User: The target is the bacterial UPF0102 protein DRP50_02885.

Target sequence: MERNTSSKGKKAEDIAVRYLKSKGYKILDRNYRRRFGEIDVIAVRKKILVFIEVKYRKDTKWGYPFEAVDSDKIRKMELTANAYISNHTLRVKGYRFDVISIIGDESITHMRDVYR

Starting nanobody, numbered sequentially: QVQLVESGGGLVQAGGSLRLSCAASGSTVSNLIVGWYRQAPGKQRELVAVIVRSSYTYYADSVEGRSTISSDNAKNTVYLQLSSLKPEDTAVYYCNAELLNAPSGSDEDDYWGQGTQVTVSS

In silico complex, binder last:
């Protein structure tokens, strides 16, 4: 059972990446991990650097994934994003955080700029 | 290989201050992400503060406004200044370093010091 959980997360991430590419995003990195946090997908579009969390659920009966994020998690995501930025020379105008929710294999919700 | 040596711990009265030091060797601190963690008796180790490339800083809620993390690149050392100390700050404080250029998605590749005890008396 546990051996297959990473494959479901990988499938959701692959769906998110295909969606992003179809919308004109260039994928810069995936599964960027530090001791204090991780970012599932890092992409750029129109000179905006986008840090993306991918959430998967079988259905919606457990609520929406993005509603559980608290302020400490947001600050750790910002720390992780800044670690990425500090290690790369990027020609961007700014950055933002997005959530992509995948419900089942087909429903994709892209929520832009969720941690203002 | 990166090695870290902590110092500056000790016994201090509530309301007092301490400066913890993390001396690094094997890499320059400007190529590291350096974090301070602490572990109180019976609790899990928790993140206290982080400095990235000697510039970007993060502080946990528990020490926000009472702490400063900084680096001295010439001494290859990262400092954690703690002030307005409380008995709840009593813990072993550990320095951690991650290589800034570590590959994305790789196994955890970090280094730990041996820890320094901070005890805050009431």
């Amino acid at each position: 059972m546990e051996r297959n959980t990473s494959s479901k997360g990988k499938k959701a991430e692959d769906i998110a990446v295909r969606y992003l590419k179809s919308k004109g995003y260039k994928i810069l990195d995936r599964n960027y991990r530090r001791r204090f946090g991780e970012i599932d997908v890092i992409a750029v579009r129109k000179k905006i650097l986008v840090f993306i969390e991918v959430k998967y659920r079988k259905d919606t009966k457990w609520g929406y994934p993005f509603e559980a994020v608290d302020s400490d998690k947001i600050r750790k995501m910002e720390l992780t994003a800044n670690a990425y930025i500090s290690n790369h020379t990027l020609r961007v105008k700014g950055y933002r955080f997005d959530v992509i929710s995948i419900i089942g294999d087909e429903s994709i919700t892209h929520m832009r700029d969720v941690y203002r | 290989q990166v090695q870290l040596v902590e110092s500056g711990g000790g016994l201090v009265q509530a309301g007092g201050s301490l400066r913890l030091s993390c001396a690094a060797s094997g890499s320059t601190v400007s190529n590291l992400i350096v974090g301070w963690y602490r572990q109180a008796p019976g609790k899990q180790r928790e993140l206290v503060a982080v400095i990235v490339r000697s510039s970007y800083t993060y502080y946990a809620d528990s020490v926000e406004g009472r702490s400063t993390i900084s680096s001295d690149n010439a001494k290859n050392t990262v400092y954690l200044q703690l002030s307005s100390l409380k008995p709840e700050d009593t813990a072993v404080y550990y320095c951690n370093a991650e290589l800034l250029n570590a590959p994305s998605g790789s196994d955890e590749d970090d280094y730990w010091g041996q820890g320094t005890q901070v005890t805050v008396s009431s």

All structures and binding outcomes here are computed predictions, not measurements.

Would a variant with R53→K, S104→T and G105→F bind less well than the starting nanobody?

Model: No, it is predicted to bind far better and becomes the template. In CDR3, G105 only grazes the target, whereas F105 lies against target R33, R34 and R35 and hydrogen-bonds backbone to backbone with R33. T104 trades a hydrogen bond to target D29 for bonds to the N31 and R33 backbone, while K53 in CDR2 keeps the bond to the target's S86 backbone. The ring probably helps by covering the arginines' greasy stems, though the replacements share the credit.

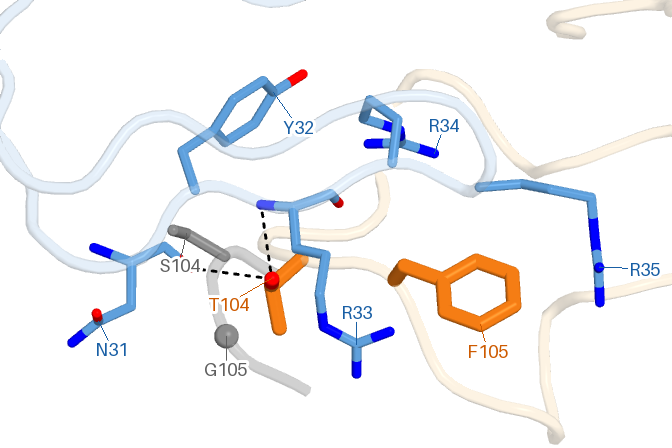
G105→F and S104→T beside target N31 to R35, with the old binder laid onto the new pose, old side chains gray, new ones orange and target residues blue. Dashes in these pictures mark polar contacts in a single prediction; the discussion ignores those that don't recur across predictions.

User: Describe how the I33→M, Y56→F, F105→H variant binds compared with the template.

Model: It is predicted to bind more weakly. M33 in CDR1 still touches target R34 and F36, and F56 in CDR2 still touches N82. The more polar H105 keeps its packing but loses a bond to target R33, and binder E98 and L99 lose their polar links to R34, suggesting a loosened CDR3.

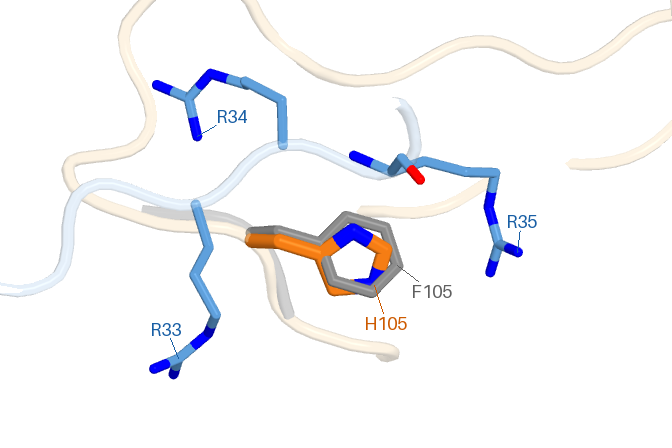
F105→H beside target R33, R34 and R35.

User: Does the E98→Q, F105→G variant bind less or more avidly?

Model: Far less avidly, by prediction. In CDR3, neutral Q98 keeps the hydrogen bond to the target's R35 backbone but gives up the salt bridge to R34, and G105 has no side chain to cover the arginines. Either loss could be responsible.

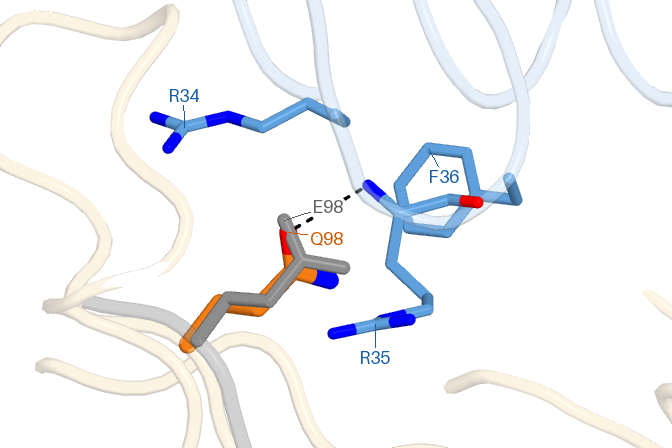
E98→Q beside target R34, R35 and F36.

User: What consequence do K53→R, Y58→L, P103→L and F105→L have?

Model: Predicted binding becomes much weaker, with no reliable docked structure. In the template, Y58 of CDR2 hydrogen-bonds to target D72 and rests against R75, K76 and L79. Leucine cannot make that bond, but the other replacements may also contribute.

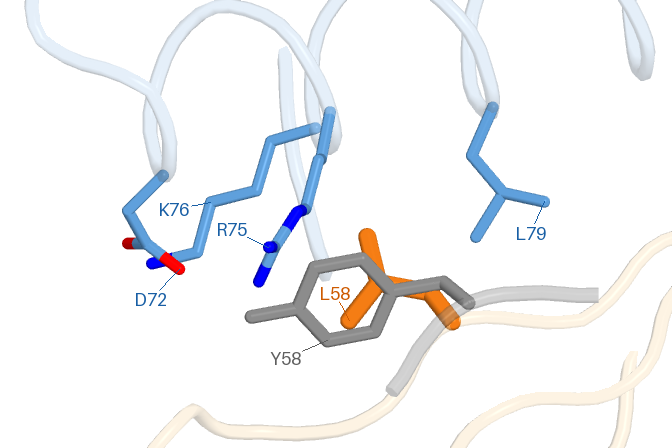
Y58→L beside target D72, R75, K76 and L79.

User: Is the L99→P, N101→S variant an improvement?

Model: Yes, a predicted improvement, and it becomes the template. Both sit in CDR3. P99 retains leucine's backbone bond to target R34, and S101, like asparagine, only brushes N87. The contacts don't explain the gain, though proline may stiffen the loop in a useful shape.

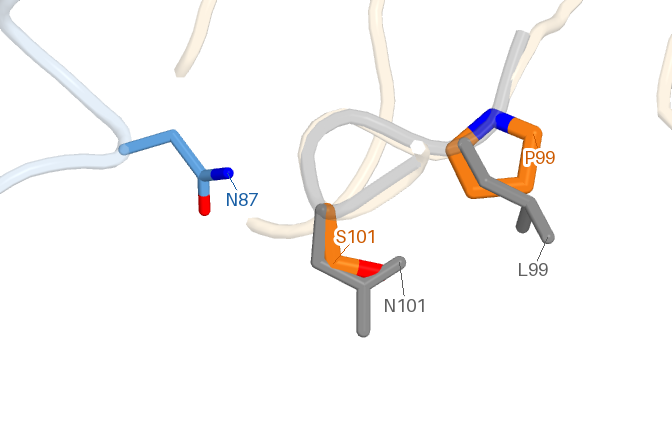
L99→P and N101→S with target N87.

User: Would the T57→Q, Y58→E, L100→Y, F105→Y variant bind less well?

Model: Yes, far less well in the prediction, which finds no convincing placement. Binder L100 normally nestles against target A83, S86 and N87, where tyrosine may be too bulky. E58 would also bring a negative charge near target D72. Neither explanation is tested separately.

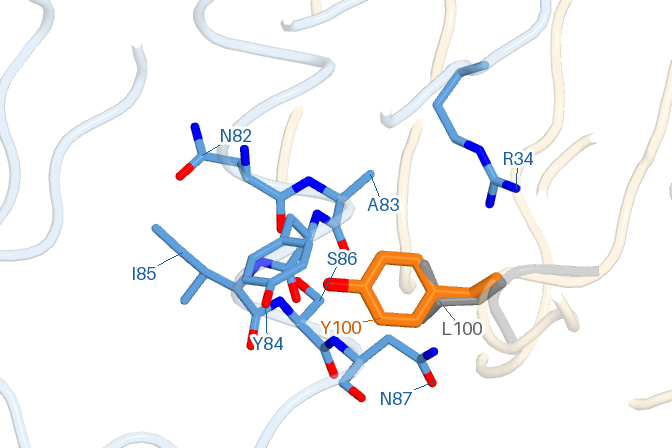
L100→Y near target R34 and N82 to N87, with the variant laid onto the earlier pose.

User: How does the S30→N, S55→R, Y59→F, D107→E variant compare?

Model: It is expected to bind more tightly and becomes the template. Binder positions 30, 55 and 107 have no lasting target contact before or after. F59 in CDR2 keeps the bond to target R75, which uses its backbone and needs no hydroxyl. Binder K53 even loses its hydrogen bond to S86, so the contacts leave this gain unexplained.

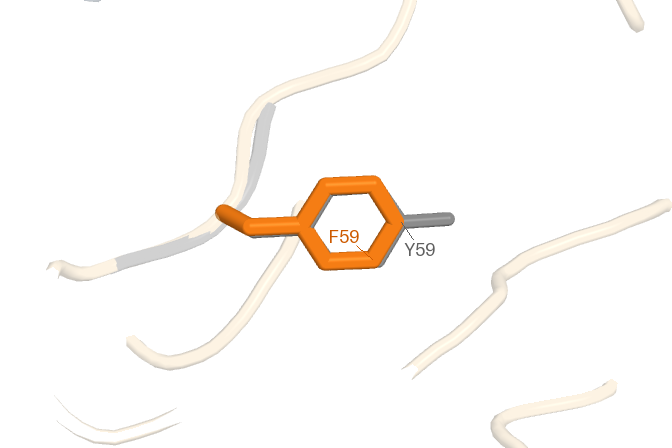
Y59→F, with no target residue close enough to draw.

User: Is binding less or more avid with N96→G, P99→K and F105→L?

Model: Less avid, as modelled. In CDR3, G96 remains marginal to target R35, and K99 keeps the backbone bond to R34. L105 still covers the arginines but loses a bond to R33. Lysine also adds positive charge near them and removes proline's rigidity, either of which might hurt.

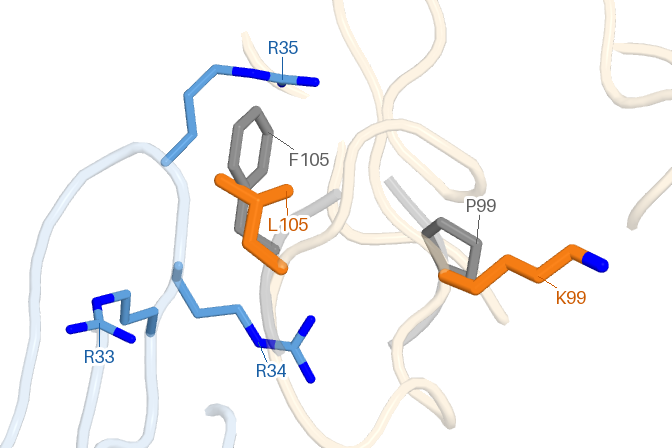
F105→L and P99→K beside target R33, R34 and R35.

User: What do Y56→D and A102→K do to binding?

Model: It becomes much weaker in the prediction. D56 still meets target N82, and K102 in CDR3 keeps the backbone bond to R34, but binder F105 loses a bond to R33. Aspartate offers much less surface than tyrosine, and lysine may be repelled by the arginines.

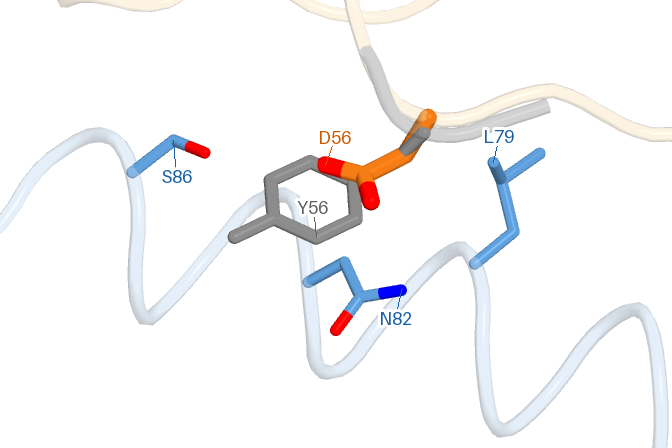
Y56→D near target L79, N82 and S86.

User: Does the Y58→N, S101→T variant improve on the template?

Model: No, it is a predicted step backward. N58 gains hydrogen bonds to target R75 and still touches L79, but loses D72 and K76, while binder F59 loses its bond to R75. T101 hardly touches target N87, as before, so the lost reach of tyrosine is the likelier cause.

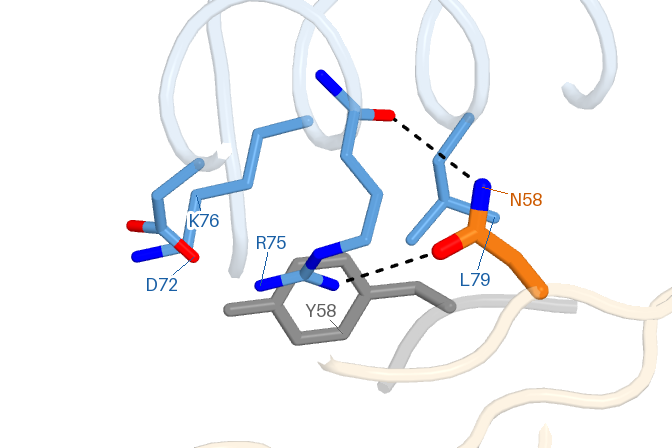
Y58→N beside target D72, R75, K76 and L79.

User: Would I33→L with Y56→N bind less well?

Model: Yes, less well, by prediction. L33 keeps target R34 and F36 and adds A83, while N56 still touches N82. No contact disappears to explain the decline, although the smaller asparagine may cover the helix less fully.

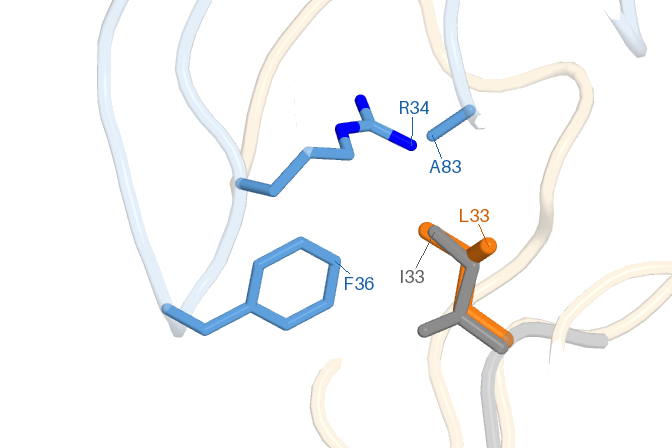
I33→L beside target R34, F36 and A83.

User: Describe the binding of the I33→L, Y58→F, S101→R variant.

Model: It is computed to be far weaker. L33 again reaches target A83, and R101 now leans on N87. F58 keeps its ring against target R75, K76 and L79 but, lacking the hydroxyl, loses D72. That suggests the hydroxyl matters, though the added positive charge could also hurt.

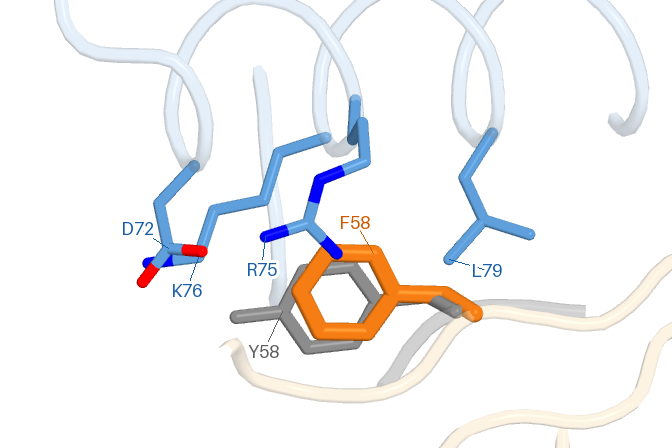
Y58→F beside target D72, R75, K76 and L79.

User: Does the V52→D, Y56→N, T57→D, Y58→F variant bind less or more avidly?

Model: Far less avidly in the model, with no dependable binding arrangement. CDR2 residues V52 and T57 lie at the edge of target L79, a hydrophobic spot probably unsuited to aspartates. The hydroxyl that bonds to target D72 is also gone.

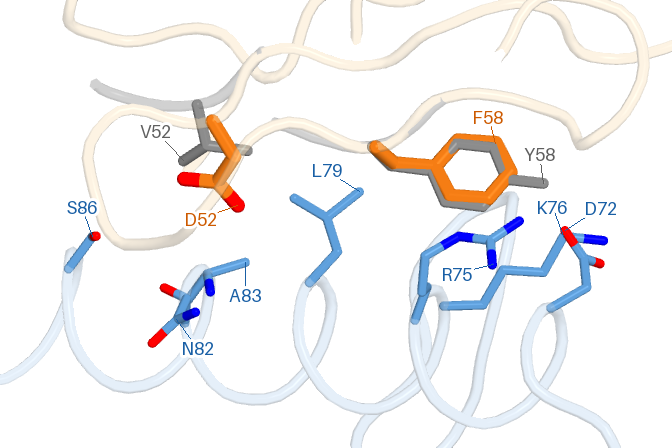
Y58→F and V52→D near target D72, R75, K76, L79, N82, A83 and S86, with the variant laid onto the earlier pose.

User: What is the effect of Y56→T and F105→I?

Model: Predicted binding becomes much weaker. T56 still touches target N82, but I105 loses contact with R35 and a bond to R33. These short, branched side chains probably cannot replace the rings' broad faces.

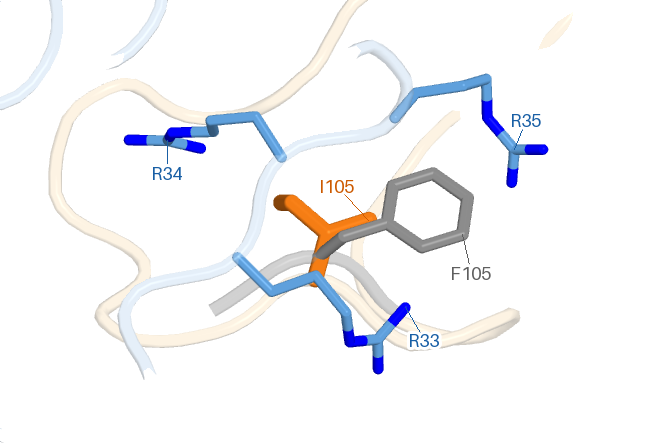
F105→I beside target R33, R34 and R35.

User: Is the Y58→I, E98→R, A102→T, F105→L variant an improvement?

Model: No, it is a large predicted step backward, and no trustworthy complex emerges. R98 puts a positive charge where glutamate pairs with target R34, so repulsion is plausible. The binder also gives up the rings at 58 and 105, so the blame cannot be divided.

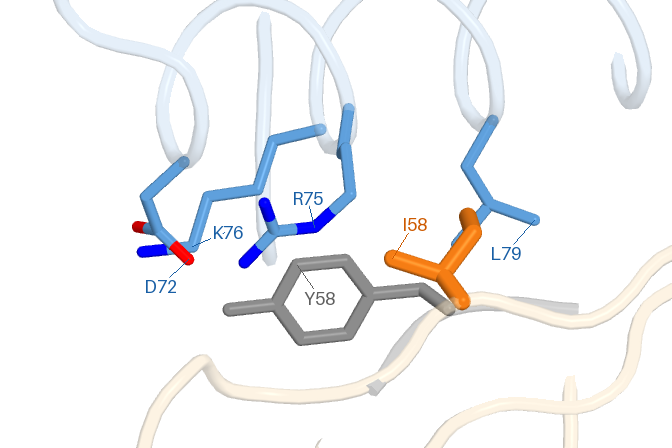
Y58→I near target D72, R75, K76 and L79, with the variant laid onto the earlier pose.

User: Would the Y56→F, Y58→L, S101→N, F105→L variant bind less well?

Model: Yes, it is predicted to bind far less well. F56 keeps target N82, and N101 stays peripheral. L58 retains packing on target R75, K76 and L79 but loses D72, while L105 again drops a bond to R33. Hydrophobic contact alone seems insufficient.

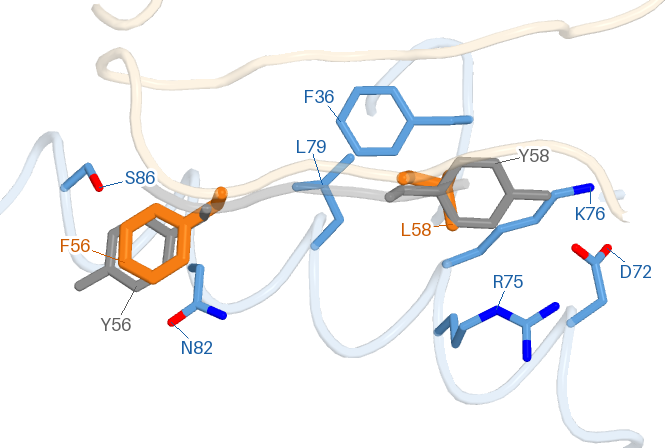
Y58→L and Y56→F near target F36, D72, R75, K76, L79, N82 and S86.

User: Which design is best overall, and what does this target want?

Model: The best carries S30→N, R53→K, S55→R, Y59→F, L99→P, N101→S, S104→T, G105→F and D107→E. It is predicted to bind far better than the start, with a confidently modelled interface.

Final sequence: QVQLVESGGGLVQAGGSLRLSCAASGSTVNNLIVGWYRQAPGKQRELVAVIVKSRYTYFADSVEGRSTISSDNAKNTVYLQLSSLKPEDTAVYYCNAEPLSAPTFSEEDDYWGQGTQVTVSS

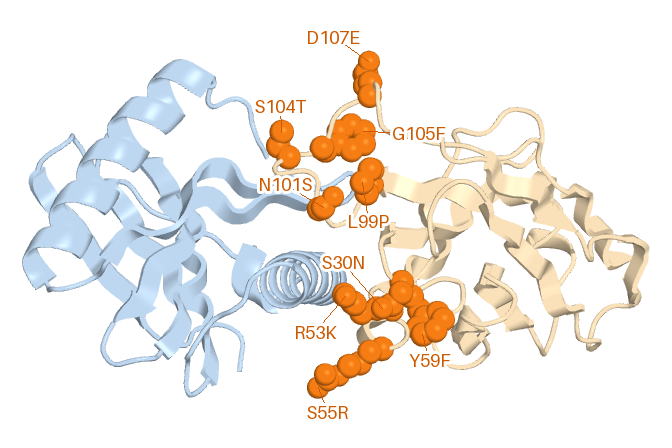
The final complex, with the target pale blue, the binder pale orange and side chains that differ from the start as orange spheres.

The predictions favor a CDR3 that meets target R33 to R35 with backbone hydrogen bonds, phenylalanine at 105 and acidic partners, E98 for R34 and D110 for R35. Proline at 99 suits this loop, and L100 packs against target A83, S86 and N87.

Along the target's helix, they favor tyrosine at binder 58, with its ring on R75, K76 and L79 and its hydroxyl on D72, and tyrosine at 56 against N82. Binder I33 and V50 supply hydrophobic contact with target F36.

Because replacements always come in groups, individual preferences remain inferences. Still, the predictions argue against replacing Y56, Y58 or F105, removing the charge at 98, adding positive charge to CDR3, or placing acids beside target D72 and L79.